# Shaping a minibinder against Squamosa promoter-binding protein 15

A tryptophan followed by a pair of glycines marks one edge of the binding site on Squamosa promoter-binding protein 15 from Streptomyces adustus. From that loop, the site runs across a sheet to a tail rich in acidic and aromatic residues.

Target sequence: MSWVANVMISVDMADNASVKTLSEWLRTEAPRRTQPEARGVGFLNLLTSTETNQWGGWKNPECAVWAGVLNHADLDALKQRVFETPWREPNMVQLLVMDQEESFFRIWMIRGNELRQFAPLQPNEEDEGFFEDAGFYLNG

Starting minibinder, 80 residues: SKDTLYYAFNPFVKLTDEDGDTEYENYDVKIRLRGRKAKIAFKNLDTGEKFTDTKTLDTDNRQLQFIKVYLHILLVIQNH

Predicted complex (target, then binder):
Amino acid sequence: MSWVANVMISVDMADNASVKTLSEWLRTEAPRRTQPEARGVGFLNLLTSTETNQWGGWKNPECAVWAGVLNHADLDALKQRVFETPWREPNMVQLLVMDQEESFFRIWMIRGNELRQFAPLQPNEEDEGFFEDAGFYLNG
Amino acid sequence: SKDTLYYAFNPFVKLTDEDGDTEYENYDVKIRLRGRKAKIAFKNLDTGEKFTDTKTLDTDNRQLQFIKVYLHILLVIQNH
């Protein structure tokens, strides 16, 4: 039985080597949720350029976006591995995960000493006041 | 509704200008995806400035829609 998760991770460009290491861990070491003796769930490819001027214009985001489709991934193990990685710029790390059963991404970011899911916790619930003045992350 | 998705996150964006100087932008971003339209609200947390954008999407695939909107948000922050 397949269990597909679509994953994207955005990091500072100086952290590309750490994502490459994470990608190799996903390929060779990451635990499978339904076959605990098996290892490897997929890998990540870089979607953006390695050049600092990749976006053009007068100011360039120094981010690198990696993505992959994982199969049978233990998503808690993935999140823990991302949290434990010694990022140079942890505040810029954005882990986005769409589990096949949910049909939407959840967004995880590192803030202080935790990997925190950003609001809303259920992206598919109607929220008529969504664009009102409150910040989307007011109380950590 | 299943055809509407709401996202909110806090991109912390490092930008490098033509002289190699870096600056950091700290934003709250809210996204509503409905049909093939994205409404995006930005709040610069350092200045308090707010603005919005819209993006028309060429696919019904929710994964591709989000990926395209996410990359678009970085471009909007760069150009603002």

Every structure and change in binding described here is computed, not measured. Each variant is made from the incumbent, the best design so far, and substitutions are always in the binder.

## Variant 1

Leucine in place of Lys14, glutamine in place of Thr16 and alanine in place of Leu74 seem to diminish predicted affinity greatly. No reliable complex emerges. The substitutions remove a salt bridge to target Asp12, alter a hydrogen-bond partner of target Glu62 and shrink the side chain against target Trp55; any could matter.

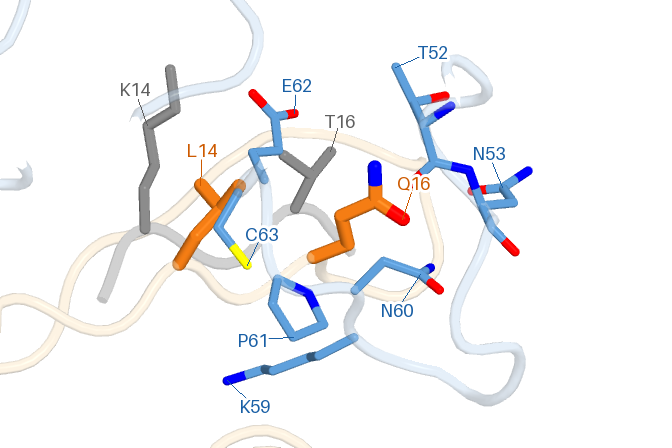
Leucine and glutamine in place of Lys14 and Thr16, overlaid on the earlier pose near target Asn60 and Glu62, with old side chains gray, new ones orange and target residues blue. Here and below, any dashes link polar atoms that lie close in one sampled model; the text counts only contacts that most of the models share.

## Variant 2

Phenylalanine in place of both Leu5 and Val29, with isoleucine in place of Lys30, probably loosens modelled binding. Ile30 reaches more of the target's tail but cannot keep lysine's hydrogen bond to the Phe130 backbone. Position 5 trades target Phe104 for Ser103, while position 29 stays outside the interface.

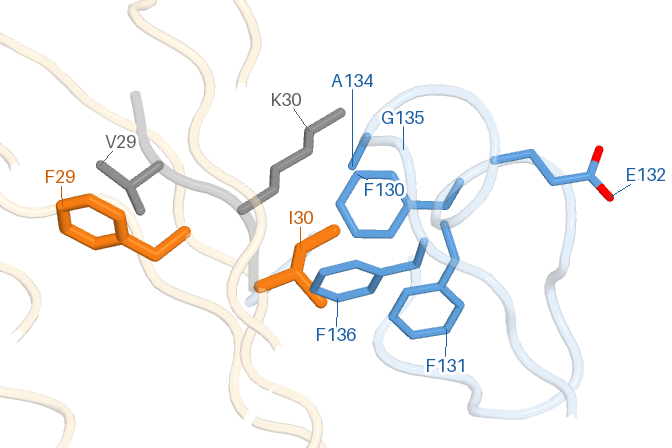
Isoleucine and phenylalanine in place of Lys30 and Val29, with target Phe130, Phe131 and Phe136.

## Variant 3

The variant with proline in place of Glu23, leucine in place of Tyr70 and threonine in place of Gln78 is expected to bind far less tightly than the incumbent. Its placement is uncertain. The original residues form polar links to target Lys59, Ser10, Gln94 and Gly56, so several anchors may fail together.

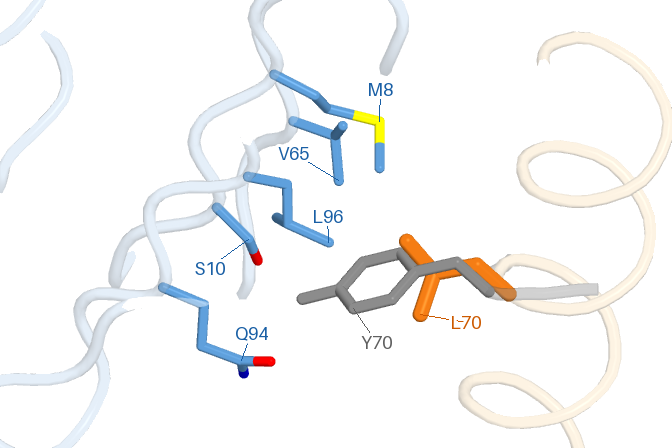
Leucine in place of Tyr70, overlaid on the earlier pose near target Ser10 and Gln94.

## Variant 4

For valine in place of Ile31 and asparagine in place of Gln63, the predicted effect is unfavorable. The shorter Asn63 still hydrogen-bonds to target Asn6 but leaves Met98 and Phe105, and the binder shifts. Position 31 remains peripheral, suggesting that glutamine's reach matters.

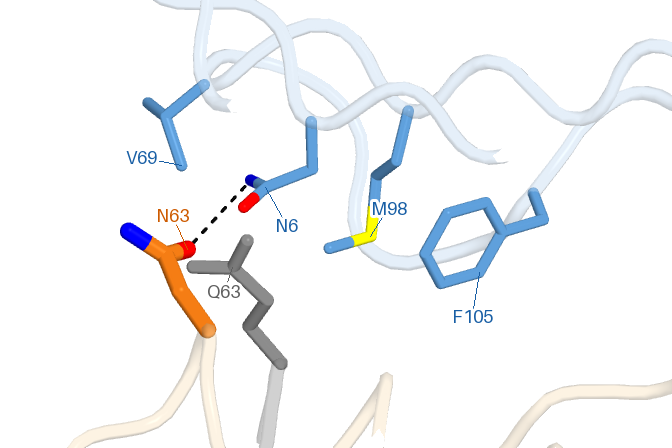
Asparagine in place of Gln63, with target Asn6, Met98 and Phe105.

## Variant 5

Asparagine in place of both Lys14 and Tyr70, with phenylalanine in place of Asp28, seems to diminish computed affinity sharply. The complex cannot be modelled dependably. Asparagine offers neither lysine's charge for target Asp12 nor tyrosine's ring for the target sheet, a plausible explanation.

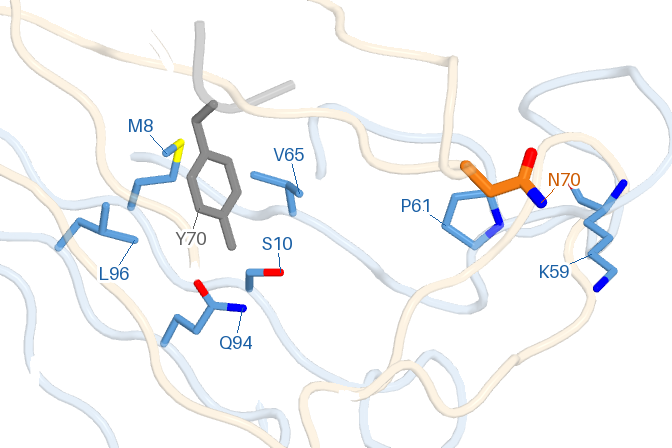
Asparagine in place of Tyr70, overlaid on the earlier pose near target Met8 and Leu96.

## Variant 6

Arginine in place of Lys14, phenylalanine in place of Tyr70 and asparagine in place of Gln78 probably leave predicted binding weaker. Arg14 preserves the salt bridge. The likelier costs are lost hydrogen bonds, from position 70 to target Ser10 and Gln94, and from position 78 to the target's Gly56 and Lys59 backbone.

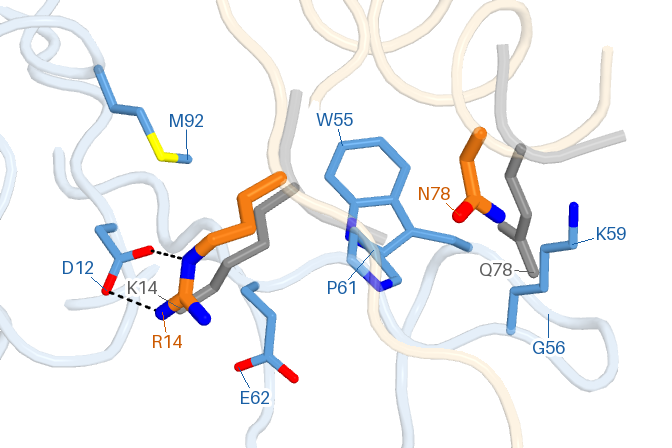
Arginine and asparagine in place of Lys14 and Gln78, with target Asp12, Gly56 and Lys59.

## Variant 7

With leucine in place of Phe12 and phenylalanine in place of Leu74, the binder is expected to hold more tightly than the incumbent. Where Leu74 meets only target Trp55, the broader ring also covers Pro61 and Cys63, apparently filling spare room. Leu12 keeps target Asn91 and adds Met92. Both substitutions carry forward.

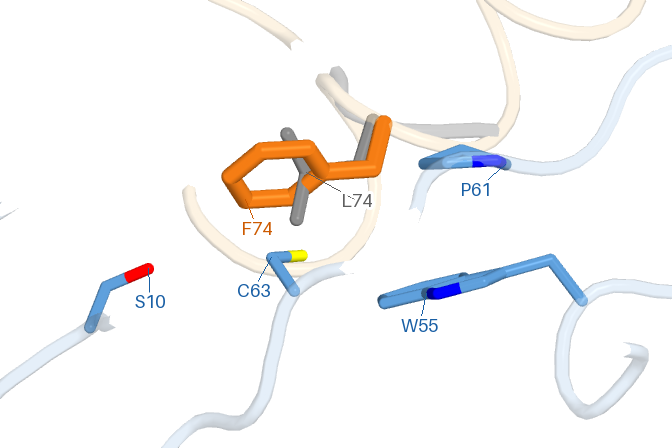
Phenylalanine in place of Leu74, with target Trp55, Pro61 and Cys63.

## Variant 8

For serine in place of Ala8, aspartate in place of Asn61 and glutamate in place of Leu64, the computed effect is favorable. Ser8 stays against target Phe130 and gains a backbone hydrogen bond with Ala119. Neither new acid touches the target consistently, so contacts leave their role unexplained. All three join the incumbent.

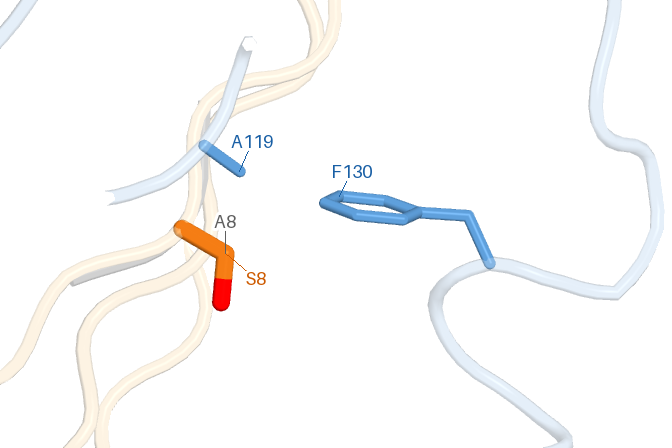
Serine in place of Ala8, with target Ala119 and Phe130.

## Variant 9

Isoleucine in place of Tyr6 and valine in place of Ile67 seem to leave predicted affinity intact. Val67 retains target Met8 and Phe105. Ile6 gives up hydrogen bonds to the target's acidic stretch and rests on Phe131, perhaps compensating. Neither substitution is kept.

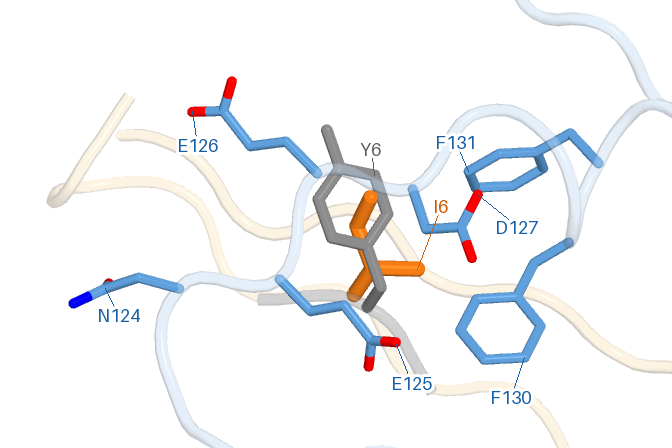
Isoleucine in place of Tyr6, with target Glu126, Asp127 and Phe131.

## Variant 10

Tryptophan in place of Thr4, histidine in place of Phe51 and leucine in place of Tyr70 probably leave modelled binding much weaker. Leu70 keeps nonpolar contact with target Met8 and Leu96 but cannot hydrogen-bond to Ser10 or Gln94. Trp4 loses threonine's bond to target Glu126, His51 lies clear of the target, and the binder shifts.

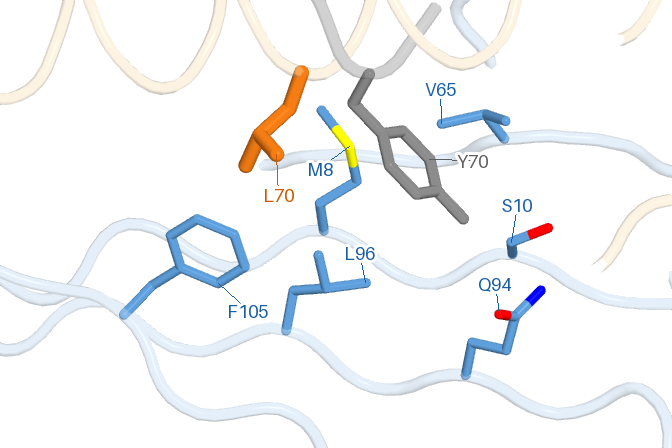
Leucine in place of Tyr70, with target Met8, Ser10, Gln94 and Leu96.

## Variant 11

The variant with glutamate in place of Ile67, tyrosine in place of Phe74 and methionine in place of Leu75 is predicted to bind less tightly than the incumbent. Tyr74 adds a hydrogen bond to target Gln94, and Met75 settles against target Trp55. Placing charged Glu67 beside the target's nonpolar Met8 may outweigh these gains.

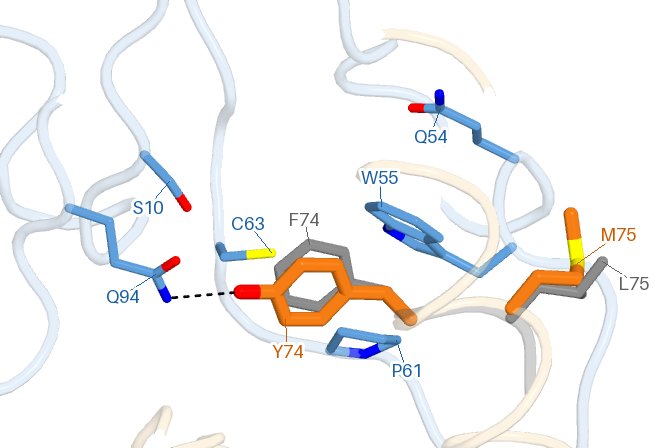
Tyrosine and methionine in place of Phe74 and Leu75, with target Trp55 and Gln94.

## Variant 12

For tyrosine in place of Leu5 and phenylalanine in place of Lys39, the predicted effect is neutral. Both keep their old partners, with Tyr5 adding target Ser103 and Phe39 adding target Leu138. Extra contact need not bring a benefit, and the incumbent stands.

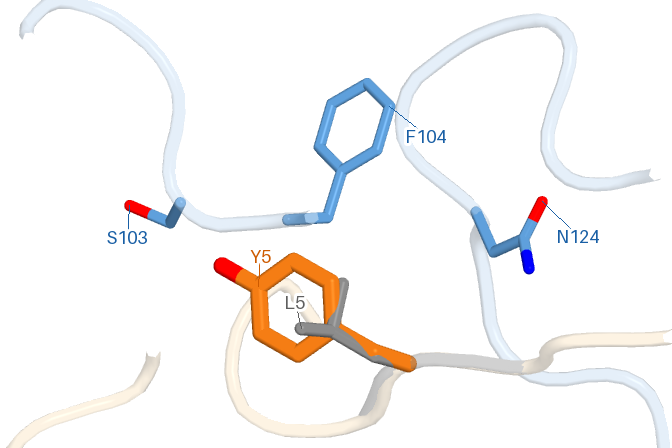
Tyrosine in place of Leu5, with target Ser103 and Phe104.

## Variant 13

Valine in place of Tyr7, leucine in place of Lys30 and tryptophan in place of Gln78 seem to diminish modelled affinity severely. Val7 loses the hydrogen bond to the target's Phe105 backbone, and neighboring binder residue Ser8 disengages. Leu30 stays on the target's tail and Trp78 spreads over its tryptophan loop, so a loosened first binder strand is one possible cause.

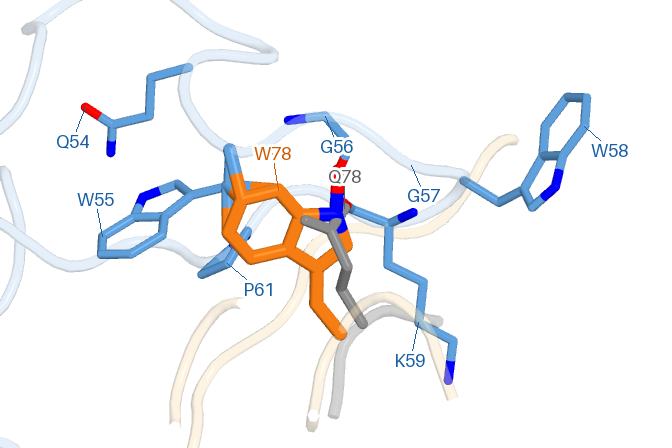
Tryptophan in place of Gln78, with target Trp55, Gly57 and Pro61.

## Variant 14

Tyrosine in place of Leu5 and serine in place of Gln78 probably tighten predicted binding. Ser78 hydrogen-bonds to the target's Trp55 backbone, and its small size may be what lets its main chain pair with target Trp58 and Lys59. Tyr5 extends beyond target Phe104 to Ser103, Pro123 and Asn124. Its presence in neutral variant 12 points toward serine, without isolating it. Both are retained.

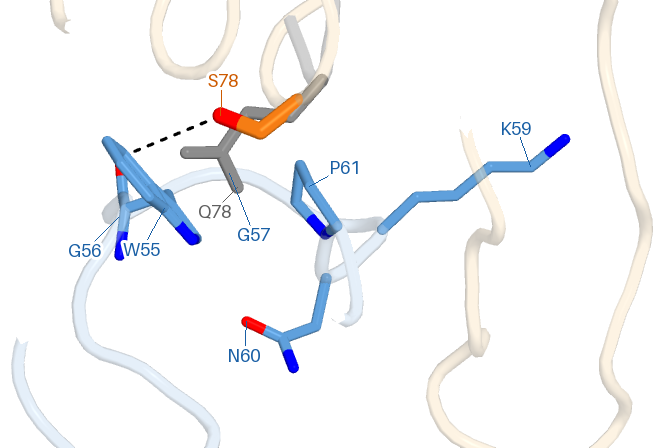
Serine in place of Gln78, with target Trp55, Lys59 and Pro61.

## Variant 15

With valine in place of Leu15 and phenylalanine in place of Tyr70, the binder is expected to hold far less tightly than the incumbent. The ring remains on the target sheet but, lacking a hydroxyl, forfeits the bonds to Ser10 and Gln94. Val15 also loses target Pro61, so the cost may be shared.

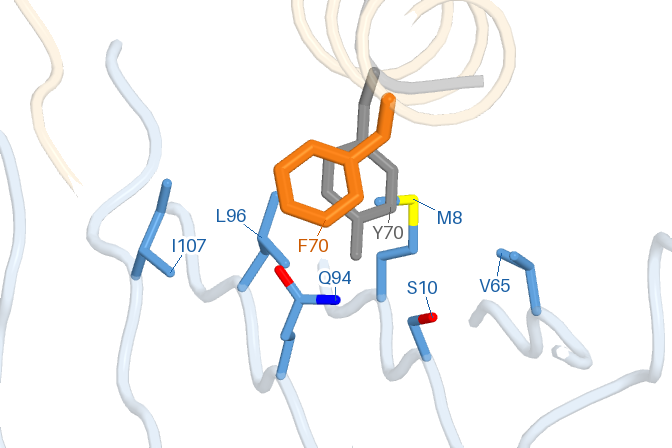
Phenylalanine in place of Tyr70, with target Ser10 and Gln94.

## Variant 16

For histidine in place of Tyr7, glutamate in place of Asn10 and glutamine in place of Ser78, the computed effect is strongly unfavorable. Gln78 loses serine's main-chain pairing with the target loop. His7 keeps its hydrogen bond but no longer lies against target Phe104 and Phe105. Either loss could contribute, while Glu10 preserves asparagine's contacts.

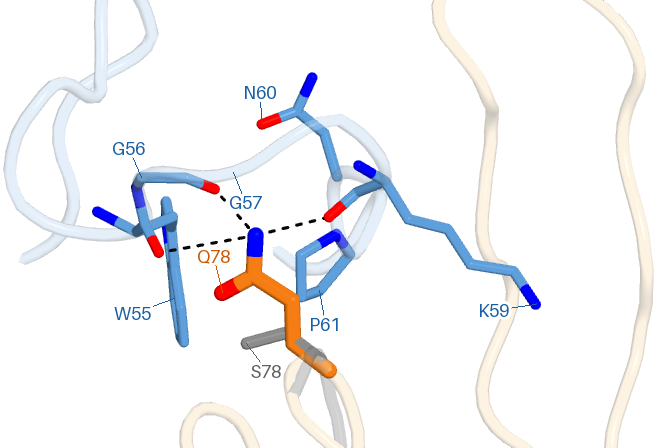
Glutamine in place of Ser78, with target Gly56, Lys59 and Pro61.

## Variant 17

Aspartate in place of Leu71 and alanine in place of Leu75 seem to diminish predicted affinity greatly. No trustworthy arrangement is found. Leu71 covers target Val65 whereas Leu75 only grazes target Trp55, making a charge on a nonpolar patch the likelier cause.

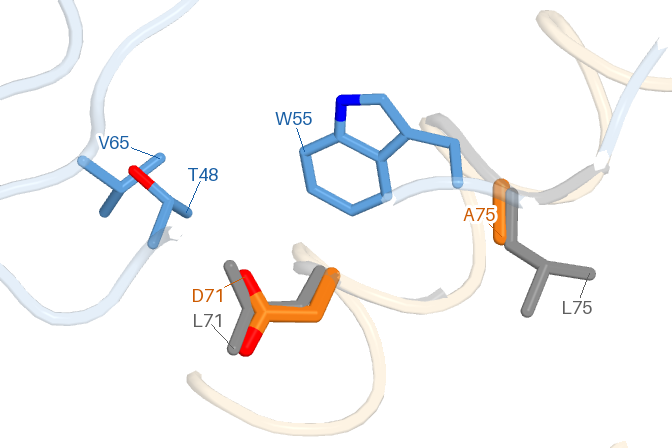
Aspartate and alanine in place of Leu71 and Leu75, overlaid on the earlier pose near target Trp55 and Val65.

## What the target asks of a binder

Variant 14 is the best design, with a confidently modelled interface and far better predicted binding than the start. It carries Tyr5, Ser8, Leu12, Asp61, Glu64, Phe74 and Ser78.

Final sequence: SKDTYYYSFNPLVKLTDEDGDTEYENYDVKIRLRGRKAKIAFKNLDTGEKFTDTKTLDTDDRQEQFIKVYLHIFLVISNH

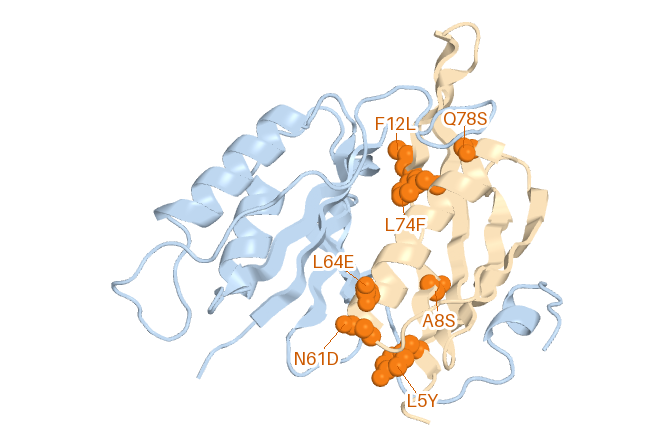
The final complex, with the target pale blue, the binder pale orange and side chains that differ from the start as orange spheres.

The predictions favor a binder helix that combines nonpolar packing with well-placed hydrogen bonds, although grouped substitutions make each preference an inference. Tyr70 supplies a ring for the target sheet and a hydroxyl for its Ser10 and Gln94. Phe74 and small, polar Ser78 suit the target's Trp55 loop, while positions 67 and 71 favor nonpolar side chains and position 63 the reach of glutamine.

On the binder's strands, the predictions favor a positive charge at 14 for target Asp12, leucine at 15 for target Pro61 and tyrosine at 7 for target Phe105. Positions 5, 6 and 39 appear more tolerant. The changes to avoid are replacing Tyr70 or Tyr7, neutralizing Lys14, and putting acids on the helix face that meets target Met8 and Val65.